Reading an antibody interface on dodecin

Let's begin with a leucine. It sits on a strand of our target, dodecin from Microvirga, and the third heavy-chain loop of an antibody Fv gathers around it. Every structure and binding outcome here is a computational prediction, and none comes from an experiment.

Here is the target: MSIVKMVELSSQSTSSWEDATRQAVERASQSLRNIRSVWVKEFEAVVENEQVTQFRVVLKVAFQLEEGTSARSTRSMGSEEIQGLE

And here is the starting design: VH: QVQLVESGGGVVRPGRSLRLSCAASGFTFSNYSMNWVRQAPGKGLEWVAYIRYNGSEKYYRDSVKGRFTISRDDSKNTLYLQMNSLRTEDTAVYYCARGGSLDDGLYIQDGGMDVWGLGTTVTVSS VL: DIVMTQSPLSLSVTPGEPASISCRSSQSLLEPGNDVGVDWYLQKPGHSPQLLIYLEYLRASGVPDRFSGSGSGTEYTLKISRVEAEDVGVYYCMQSGDYPYTFGQGTKLEIK

Computed backbone of the complex, before any changes:
Amino acid sequence: MSIVKMVELSSQSTSSWEDATRQAVERASQSLRNIRSVWVKEFEAVVENEQVTQFRVVLKVAFQLEEGTSARSTRSMGSEEIQGLE
Amino acid sequence: QVQLVESGGGVVRPGRSLRLSCAASGFTFSNYSMNWVRQAPGKGLEWVAYIRYNGSEKYYRDSVKGRFTISRDDSKNTLYLQMNSLRTEDTAVYYCARGGSLDDGLYIQDGGMDVWGLGTTVTVSS
Amino acid sequence: DIVMTQSPLSLSVTPGEPASISCRSSQSLLEPGNDVGVDWYLQKPGHSPQLLIYLEYLRASGVPDRFSGSGSGTEYTLKISRVEAEDVGVYYCMQSGDYPYTFGQGTKLEIK
């Protein structure tokens, strides 16, 4: 069963909002696996001296966790038998 | 070096006001969401308020809503917490905390508070 | 508000032995529409909190690989594979997917 999580990230580009979005997905893929979709929550343009200097986005990034993520990850260590549960 | 320094704490009577400041250095302040987190003496951590990197959204814990205002001045690299109508229950060390990033240029808007100040102490007593 | 409940509230560990701290949420953090991360923080005696783990399993910069995080749904775990003397302090989990953000009560770790 695939579990989809959402994380809210911001990014920016000197070129365009589309470029900011593309670069955000490329960078996020270094940490987040199986990115499924990106929802643009906000567009912002930073204006300095009457010129746009940055195209900012706030994105909700949907990504999938692998099946059995926590239990499989912790169980596979084998030597981590001590539980702090009370 | 990346640093946050809080100031403006003190001892005040209930019903009074204080304004906390947090001076940021060593990073591009306008890229990061910011938080205030407090810790009452001998107690755990309690999140107080959040402001988005561009100031577009602000959120508060219920017990401070209407009394506290978070704000930022990116030209001064400074985060603020205006605390009005202070109560004895607001007594705590107040930390400012910076939101995190996944990569240089990709900033986490929720949690991941990766840089904290040393805190400033607020004591509300009669 | 989402309540985060830590267990145990205190640990006494012999150096070199593993430790495990659990954090349980009052509702599933995997529900659709929840933008939920779970962070782990350490507050060493006399210091500000420091981030160890964010987004449930990612280590913060400079955090040794003996720290690992996992979890899903309502159960989240921080593991320390070999406890060292410098690991003493209070560990907090926090959920950041729904406002207000909420911390667990803290788990005090001591060296035996």
């Amino acid at each position: 069963m695939s579990i989809v999580k959402m994380v809210e990230l911001s990014s920016q580009s000197t070129s365009s909002w589309e470029d900011a979005t593309r670069q955000a997905v490329e960078r996020a893929s270094q940490s987040l696996r199986n990115i499924r979709s990106v929802w643009v929550k906000e567009f912002e343009a930073v204006v300095e001296n009457e010129q746009v200097t940055q195209f900012r986005v706030v994105l909700k990034v949907a990504f999938q966790l692998e099946e059995g993520t926590s239990a499989r990850s912790t169980r596979s260590m084998g030597s981590e038998e001590i539980q702090g549960l009370e | 070096q990346v640093q946050l320094v809080e100031s403006g704490g003190g001892v005040v009577r209930p019903g009074r006001s204080l304004r906390l400041s947090c001076a940021a250095s060593g990073f591009t302040f306008s890229n990061y969401s910011m938080n205030w987190v407090r810790q009452a003496p001998g107690k755990g951590l309690e999140w107080v308020a959040y402001i988005r990197y561009n100031g577009s959204e602000k959120y508060y814990r219920d017990s401070v809503k209407g009394r506290f205002t978070i704000s930022r001045d990116d030209s001064k690299n400074t985060l603020y917490l205006q605390m009005n109508s202070l109560r004895t229950e607001d007594t705590a060390v107040y930390y400012c905390a910076r939101g995190g990033s996944l990569d240089d240029g990709l900033y986490i808007q929720d949690g991941g508070m990766d840089v904290w100040g040393l805190g400033t102490t607020v004591t509300v007593s009669s | 508000d989402i309540v985060m409940t830590q267990s145990p509230l205190s640990l006494s560990v012999t150096p070199g032995e593993p430790a495990s701290i659990s954090c349980r949420s009052s509702q599933s953090l995997l529900e659709p529409g929840n933008d939920v991360g779970v962070d782990w923080y350490l507050q060493k005696p006399g210091h500000s909190p420091q981030l160890l783990i964010y987004l449930e399993y990612l280590r913060a910069s400079g955090v040794p690989d003996r720290f690992s995080g996992s979890g899903s749904g309502t159960e989240y775990t921080l593991k320390i594979s070999r406890v060292e003397a410098e690991d003493v302090g209070v560990y907090y989990c926090m959920q950041s997917g729904d406002y207000p953000y909420t911390f667990g009560q803290g788990t005090k770790l001591e060296i035996k």

Numbering runs sequentially along each chain, with no antibody scheme, which makes our leucine target Leu9. We compare each variant with the template, the best design up to that point.

Variant 1. We start with heavy-chain Asn31→Ser and Arg52→Trp, plus light-chain Leu29→Glu and Leu55→Val. Predicted affinity is far lower. In the template, heavy-chain Arg52 in CDR-H2 forms salt bridges with target Glu8 and Glu42, and light-chain Leu55 rests against target Val7. Tryptophan has no charge and valine has less reach, so either could hurt, but the variant cannot be placed reliably on the target.

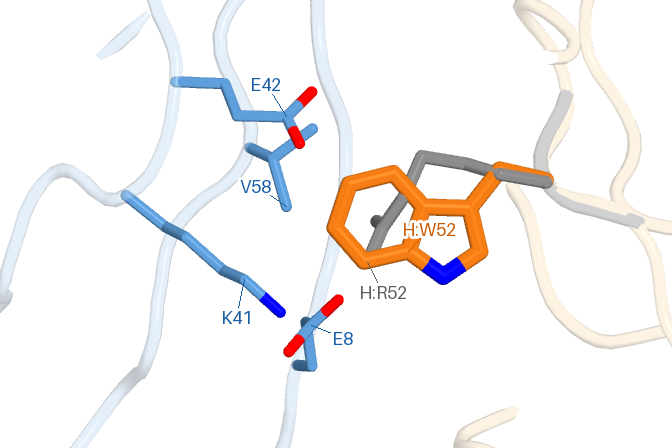
Heavy-chain Arg52→Trp is overlaid on the template's pose, with the old side chain gray, the new one orange, and target Glu8, Lys41, Glu42 and Val58 blue. These views use one predicted model apiece and draw its polar contacts as dashes; the text counts only contacts that most of the models share.

Variant 2. Next come heavy-chain Glu57→Gln and Leu102→Phe, and predicted affinity falls sharply. Glutamine gives up the charge that pairs with target Lys41, while phenylalanine may be too bulky where the CDR-H3 leucine meets target Leu9 and Leu32. Without a dependable structure, both remain guesses.

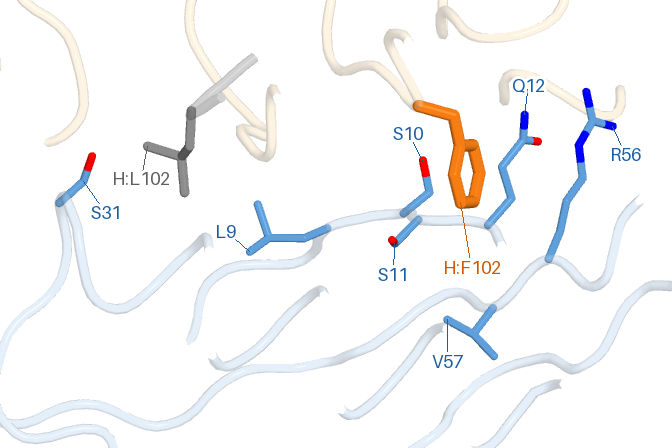
Heavy-chain Leu102→Phe is overlaid on the template's pose near target Leu9 and Ser31.

Variant 3. Pairing heavy-chain Asp103→Leu with light-chain Leu30→Ala gives much lower predicted affinity. The first mutation removes an acid that forms a salt bridge with target Arg27, on the helix. The second shortens a CDR-L1 side chain lying against target Ile3. No clear binding mode emerges, and either loss could matter.

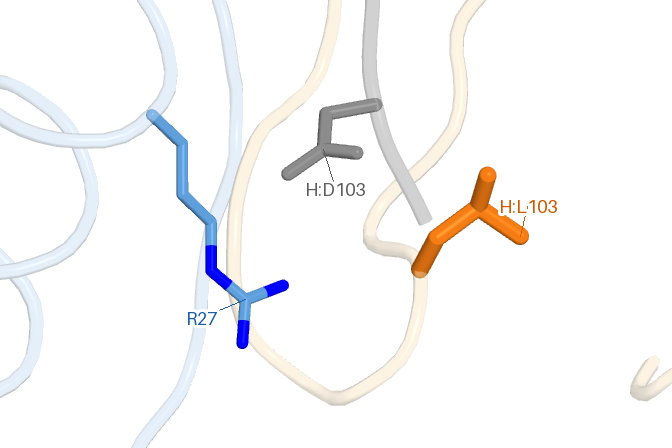
Heavy-chain Asp103→Leu is overlaid on the template's pose beside target Arg27.

Variant 4. Now take heavy-chain Ser56→Gly and Asp104→Tyr, with light-chain Leu30→Gln and Asp35→Asn. Predicted affinity is far lower. Glycine lacks the hydroxyl that bonds to target Glu42, glutamine puts a polar group by target Ile3, and asparagine cannot keep the salt bridge to target Lys60. These are plausible costs, though the new complex is too uncertain to inspect.

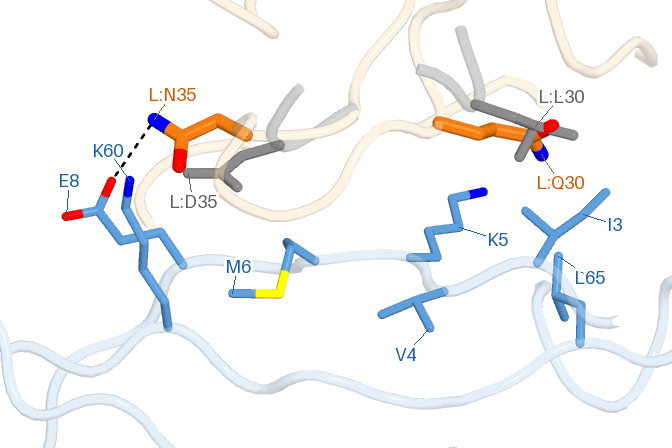
Light-chain Asp35→Asn and Leu30→Gln appear with target Ile3, Met6, Glu8 and Lys60.

Variant 5. With heavy-chain Ile108→Leu alone, predicted affinity is higher. Both side chains nestle against target Leu9 from CDR-H3, and the pose shifts. Moving the branch point away from the backbone may ease the fit, but the contacts themselves don't explain the gain. This becomes our template.

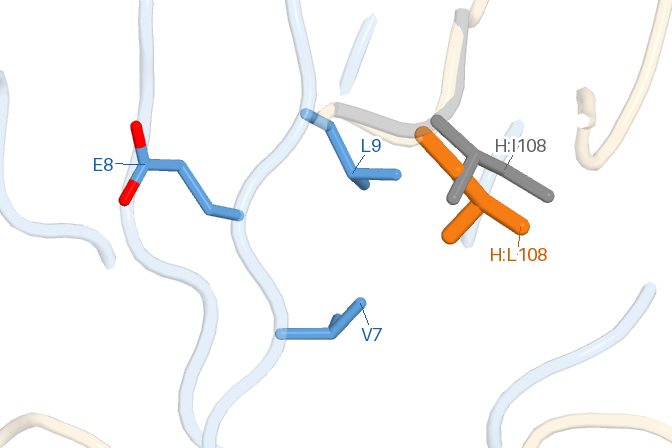
Heavy-chain Ile108→Leu is shown with target Val7, Glu8 and Leu9.

Variant 6. We combine heavy-chain Asp104→Phe and Asp110→Glu with light-chain Leu30→Gly and Glu56→Asp, and predicted affinity drops steeply. Lacking a trustworthy pose, we reason from the template. Glycine removes the side chain that now touches target Ile3 and Lys5, and the shorter light-chain acid may struggle to reach that lysine. Heavy-chain position 110, which lies near target Glu8, stays negative.

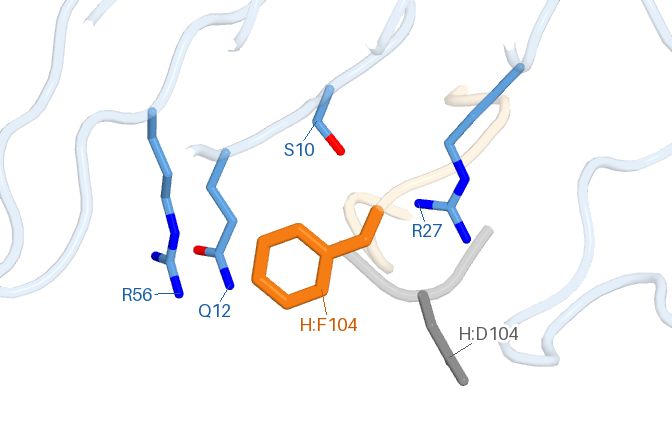
Heavy-chain Asp104→Phe appears with target Ser10, Gln12, Arg27 and Arg56.

Variant 7. Here heavy-chain Gly105→Ala joins light-chain Asn34→Asp, Asp35→Arg and Leu55→Phe. The result is much lower predicted affinity. Yet the arginine gains a salt bridge to target Glu8, and the phenylalanine reaches target Leu32 and Phe63 as well as Val7. As the pose shifts, however, heavy-chain Asp104 loses its backbone hydrogen bond to target Arg27, and light-chain Tyr57 leaves target Leu65. Those losses may outweigh the attractive local contacts.

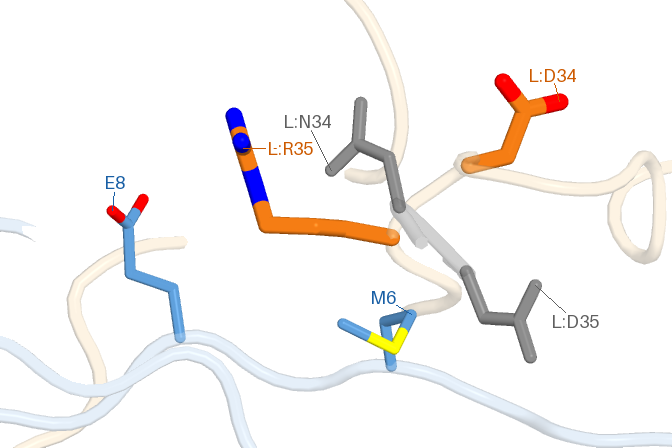
Light-chain Asp35→Arg and Asn34→Asp are shown by target Met6 and Glu8, with the template overlaid on the new pose.

Variant 8. Together, heavy-chain Tyr53→Phe and Gly105→Asn raise predicted affinity. The CDR-H2 ring stays against target Ser10, Arg56 and Val58, giving up its hydrogen bond to target Glu44. In CDR-H3, where glycine only grazes the surface, asparagine hydrogen-bonds to target Ser11 and the backbone of target Gln12. A small amide seems well suited to that polar stretch, though neither mutation is tested alone. Both are carried forward.

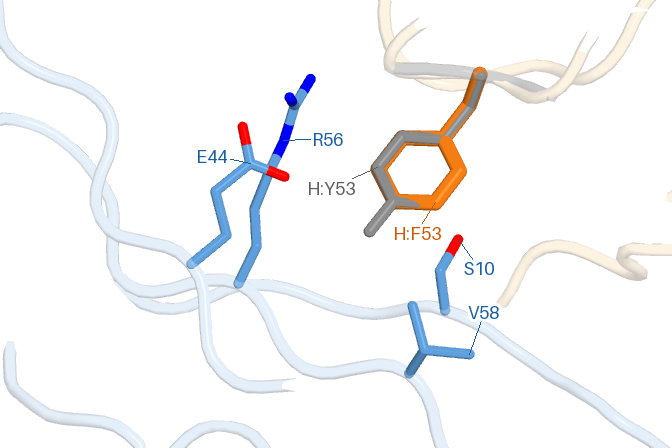
Heavy-chain Tyr53→Phe is shown among target Ser10, Glu44, Arg56 and Val58, with the template overlaid on the new pose.

Variant 9. Consider light-chain Gly37→Phe by itself. Predicted affinity is far lower. This CDR-L1 glycine has no persistent contact with the target, yet replacing it leaves no convincing complex. Perhaps the loop needs glycine's backbone freedom, or simply has no room for a ring.

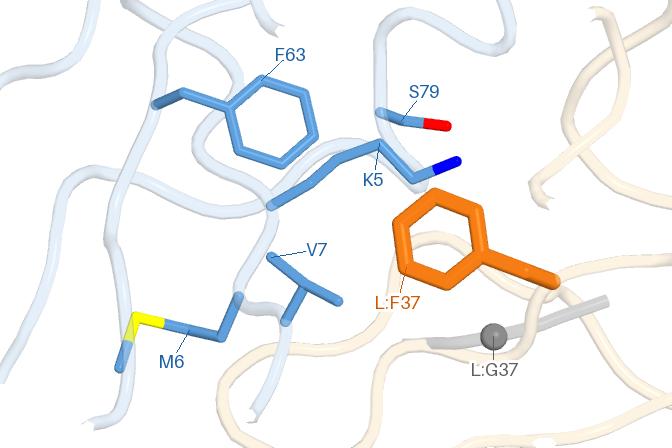
Light-chain Gly37→Phe appears with target Lys5, Met6, Val7 and Phe63.

Variant 10. In the same loop, light-chain Asn34→Ser leaves predicted affinity about the same. Asparagine only brushes target Met6, whereas serine makes a backbone-to-backbone hydrogen bond with it. That bond is apparently not enough on its own, and we keep the template.

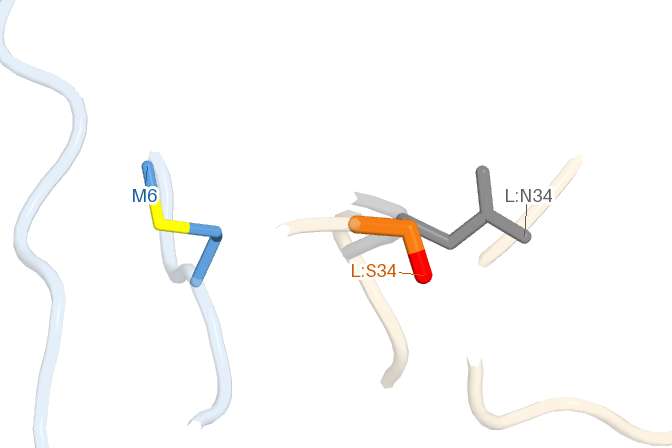
Light-chain Asn34→Ser is shown beside target Met6.

Variant 11. With heavy-chain Ser56→Arg, Leu102→Val, Asp104→Phe and Tyr107→Leu, predicted affinity is much lower. Valine may fall short of target Leu9 and Leu32. In the template, heavy-chain Asp104 and Tyr107 bond through their backbones to target Arg27 and Ser10, respectively, so new side chains might act by reshaping the loop. We have no reliable pose to check this against.

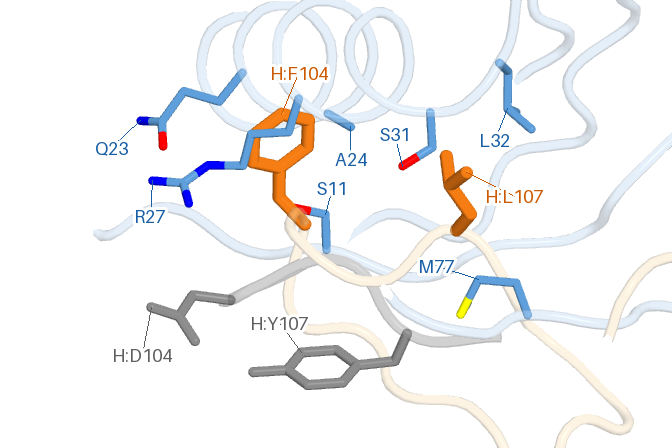
Heavy-chain Asp104→Phe and Tyr107→Leu are overlaid on the template's pose near target Ser11, Arg27 and Leu32.

Variant 12. We return to light-chain Asp35→Arg, now alone, and predicted affinity is essentially unchanged. The mutation removes a negative charge near target Glu8, but arginine only skims that residue. The pose also shifts, and heavy-chain Asn105 no longer sits snugly against target Ser11. The template stays. Although the background differs, this suggests that the arginine alone doesn't account for variant 7.

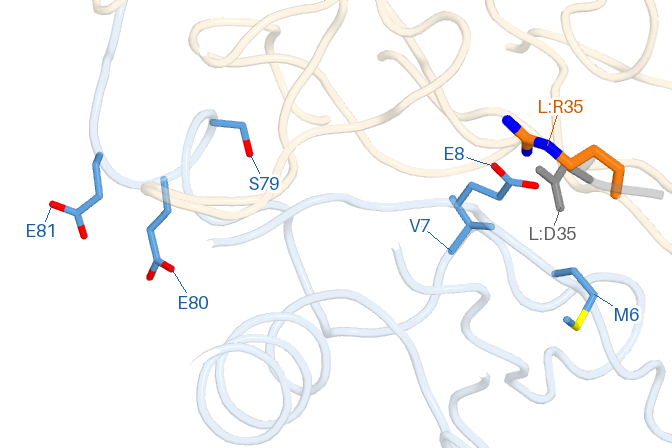
Light-chain Asp35→Arg appears with target Met6, Val7 and Glu8.

Variant 13. Heavy-chain Leu102→Asp and Asn105→Asp come with light-chain Ser96→Asp and Tyr99→Lys, and predicted affinity falls a long way. In a shifted pose, heavy-chain position 102 lets go of target Leu9 and Leu32, a greasy patch ill suited to an acid. Heavy-chain position 105 trades its hydrogen bonds with target Ser11 and Gln12 for a salt bridge to target Arg27. The CDR-L3 positions make no lasting target contact before or after, so the heavy-chain mutations are the likelier cause.

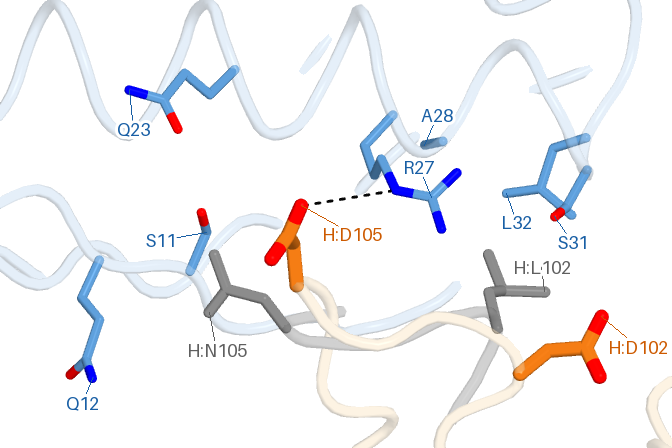
Heavy-chain Asn105→Asp and Leu102→Asp are shown with target Ser11, Gln12, Arg27 and Leu32.

Variant 14. Now we have heavy-chain Gly99→Gln with light-chain Leu30→Asp, Gly33→Tyr and Asn34→Ser. Predicted affinity is higher. The pose shifts, and the aspartate stays against target Ile3 while adding a salt bridge to target Lys5. The tyrosine lies over target Val4 and Met6, pairing its backbone with the valine's. The serine hydrogen-bonds to target Lys5 and the backbone of target Met6, while the glutamine has no steady partner on the target. A closer fit of CDR-L1 along the strand may explain the gain, though we can credit no single mutation. All four enter the template.

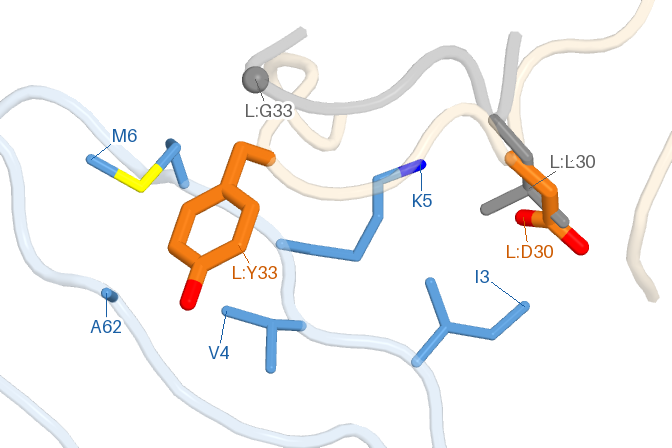
Light-chain Leu30→Asp and Gly33→Tyr appear along target Ile3, Val4, Lys5 and Met6.

Variant 15. After heavy-chain Asn31→Thr, predicted affinity hardly moves. Either residue in this CDR-H1 position makes only glancing contact with target Ser10, Gln12 and Arg56. Elsewhere, heavy-chain Asn54 settles against target Glu44 while light-chain Tyr33 loses touch with target Met6. We keep the template.

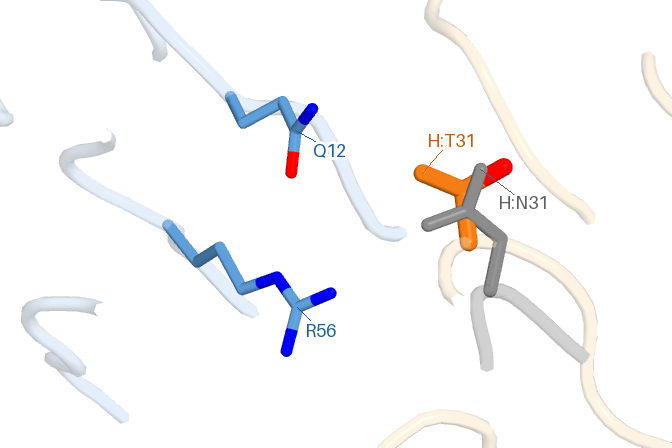
Heavy-chain Asn31→Thr is shown near target Gln12 and Arg56.

So the best design is variant 14, with far higher predicted affinity than the start. It carries heavy-chain Tyr53→Phe, Gly99→Gln, Gly105→Asn and Ile108→Leu, and light-chain Leu30→Asp, Gly33→Tyr and Asn34→Ser.

Here is its sequence: VH: QVQLVESGGGVVRPGRSLRLSCAASGFTFSNYSMNWVRQAPGKGLEWVAYIRFNGSEKYYRDSVKGRFTISRDDSKNTLYLQMNSLRTEDTAVYYCARQGSLDDNLYLQDGGMDVWGLGTTVTVSS VL: DIVMTQSPLSLSVTPGEPASISCRSSQSLDEPYSDVGVDWYLQKPGHSPQLLIYLEYLRASGVPDRFSGSGSGTEYTLKISRVEAEDVGVYYCMQSGDYPYTFGQGTKLEIK

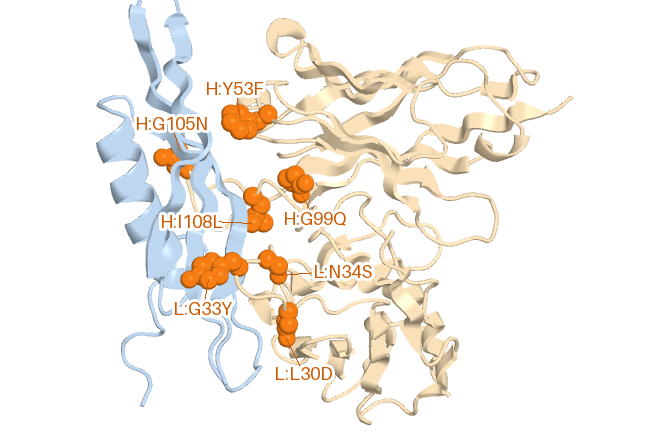
The whole final complex shows the target in pale blue and the binder in pale orange, with side chains that differ from the start as orange spheres.

What does this target want from a binder? The predictions favor loops that pair backbone to backbone with the target strand from Val4 to Ser10, through light-chain positions 33, 34 and 36 and heavy-chain positions 107 and 109. Around target Leu9 and the neighboring helix, they favor leucines at heavy-chain 102, 106 and 108. The preferred design also has a small neutral amide at heavy-chain 105, by target Ser11 and Gln12, and aromatic rings at heavy-chain 53 and light-chain 33. Its charges complement the target's: heavy-chain Arg52 meets target Glu8 and Glu42, heavy-chain Glu57 meets target Lys41, and light-chain Asp30 meets target Lys5.

The clearest thing to avoid is a bulky ring in place of light-chain Gly37. Replacing heavy-chain Arg52, Leu102, Asp103 or Asp104 also goes with much lower predicted affinity, though always alongside other mutations. And judge a new salt bridge by the whole interface, because the predictions can disfavor a design that gains one while losing contacts elsewhere.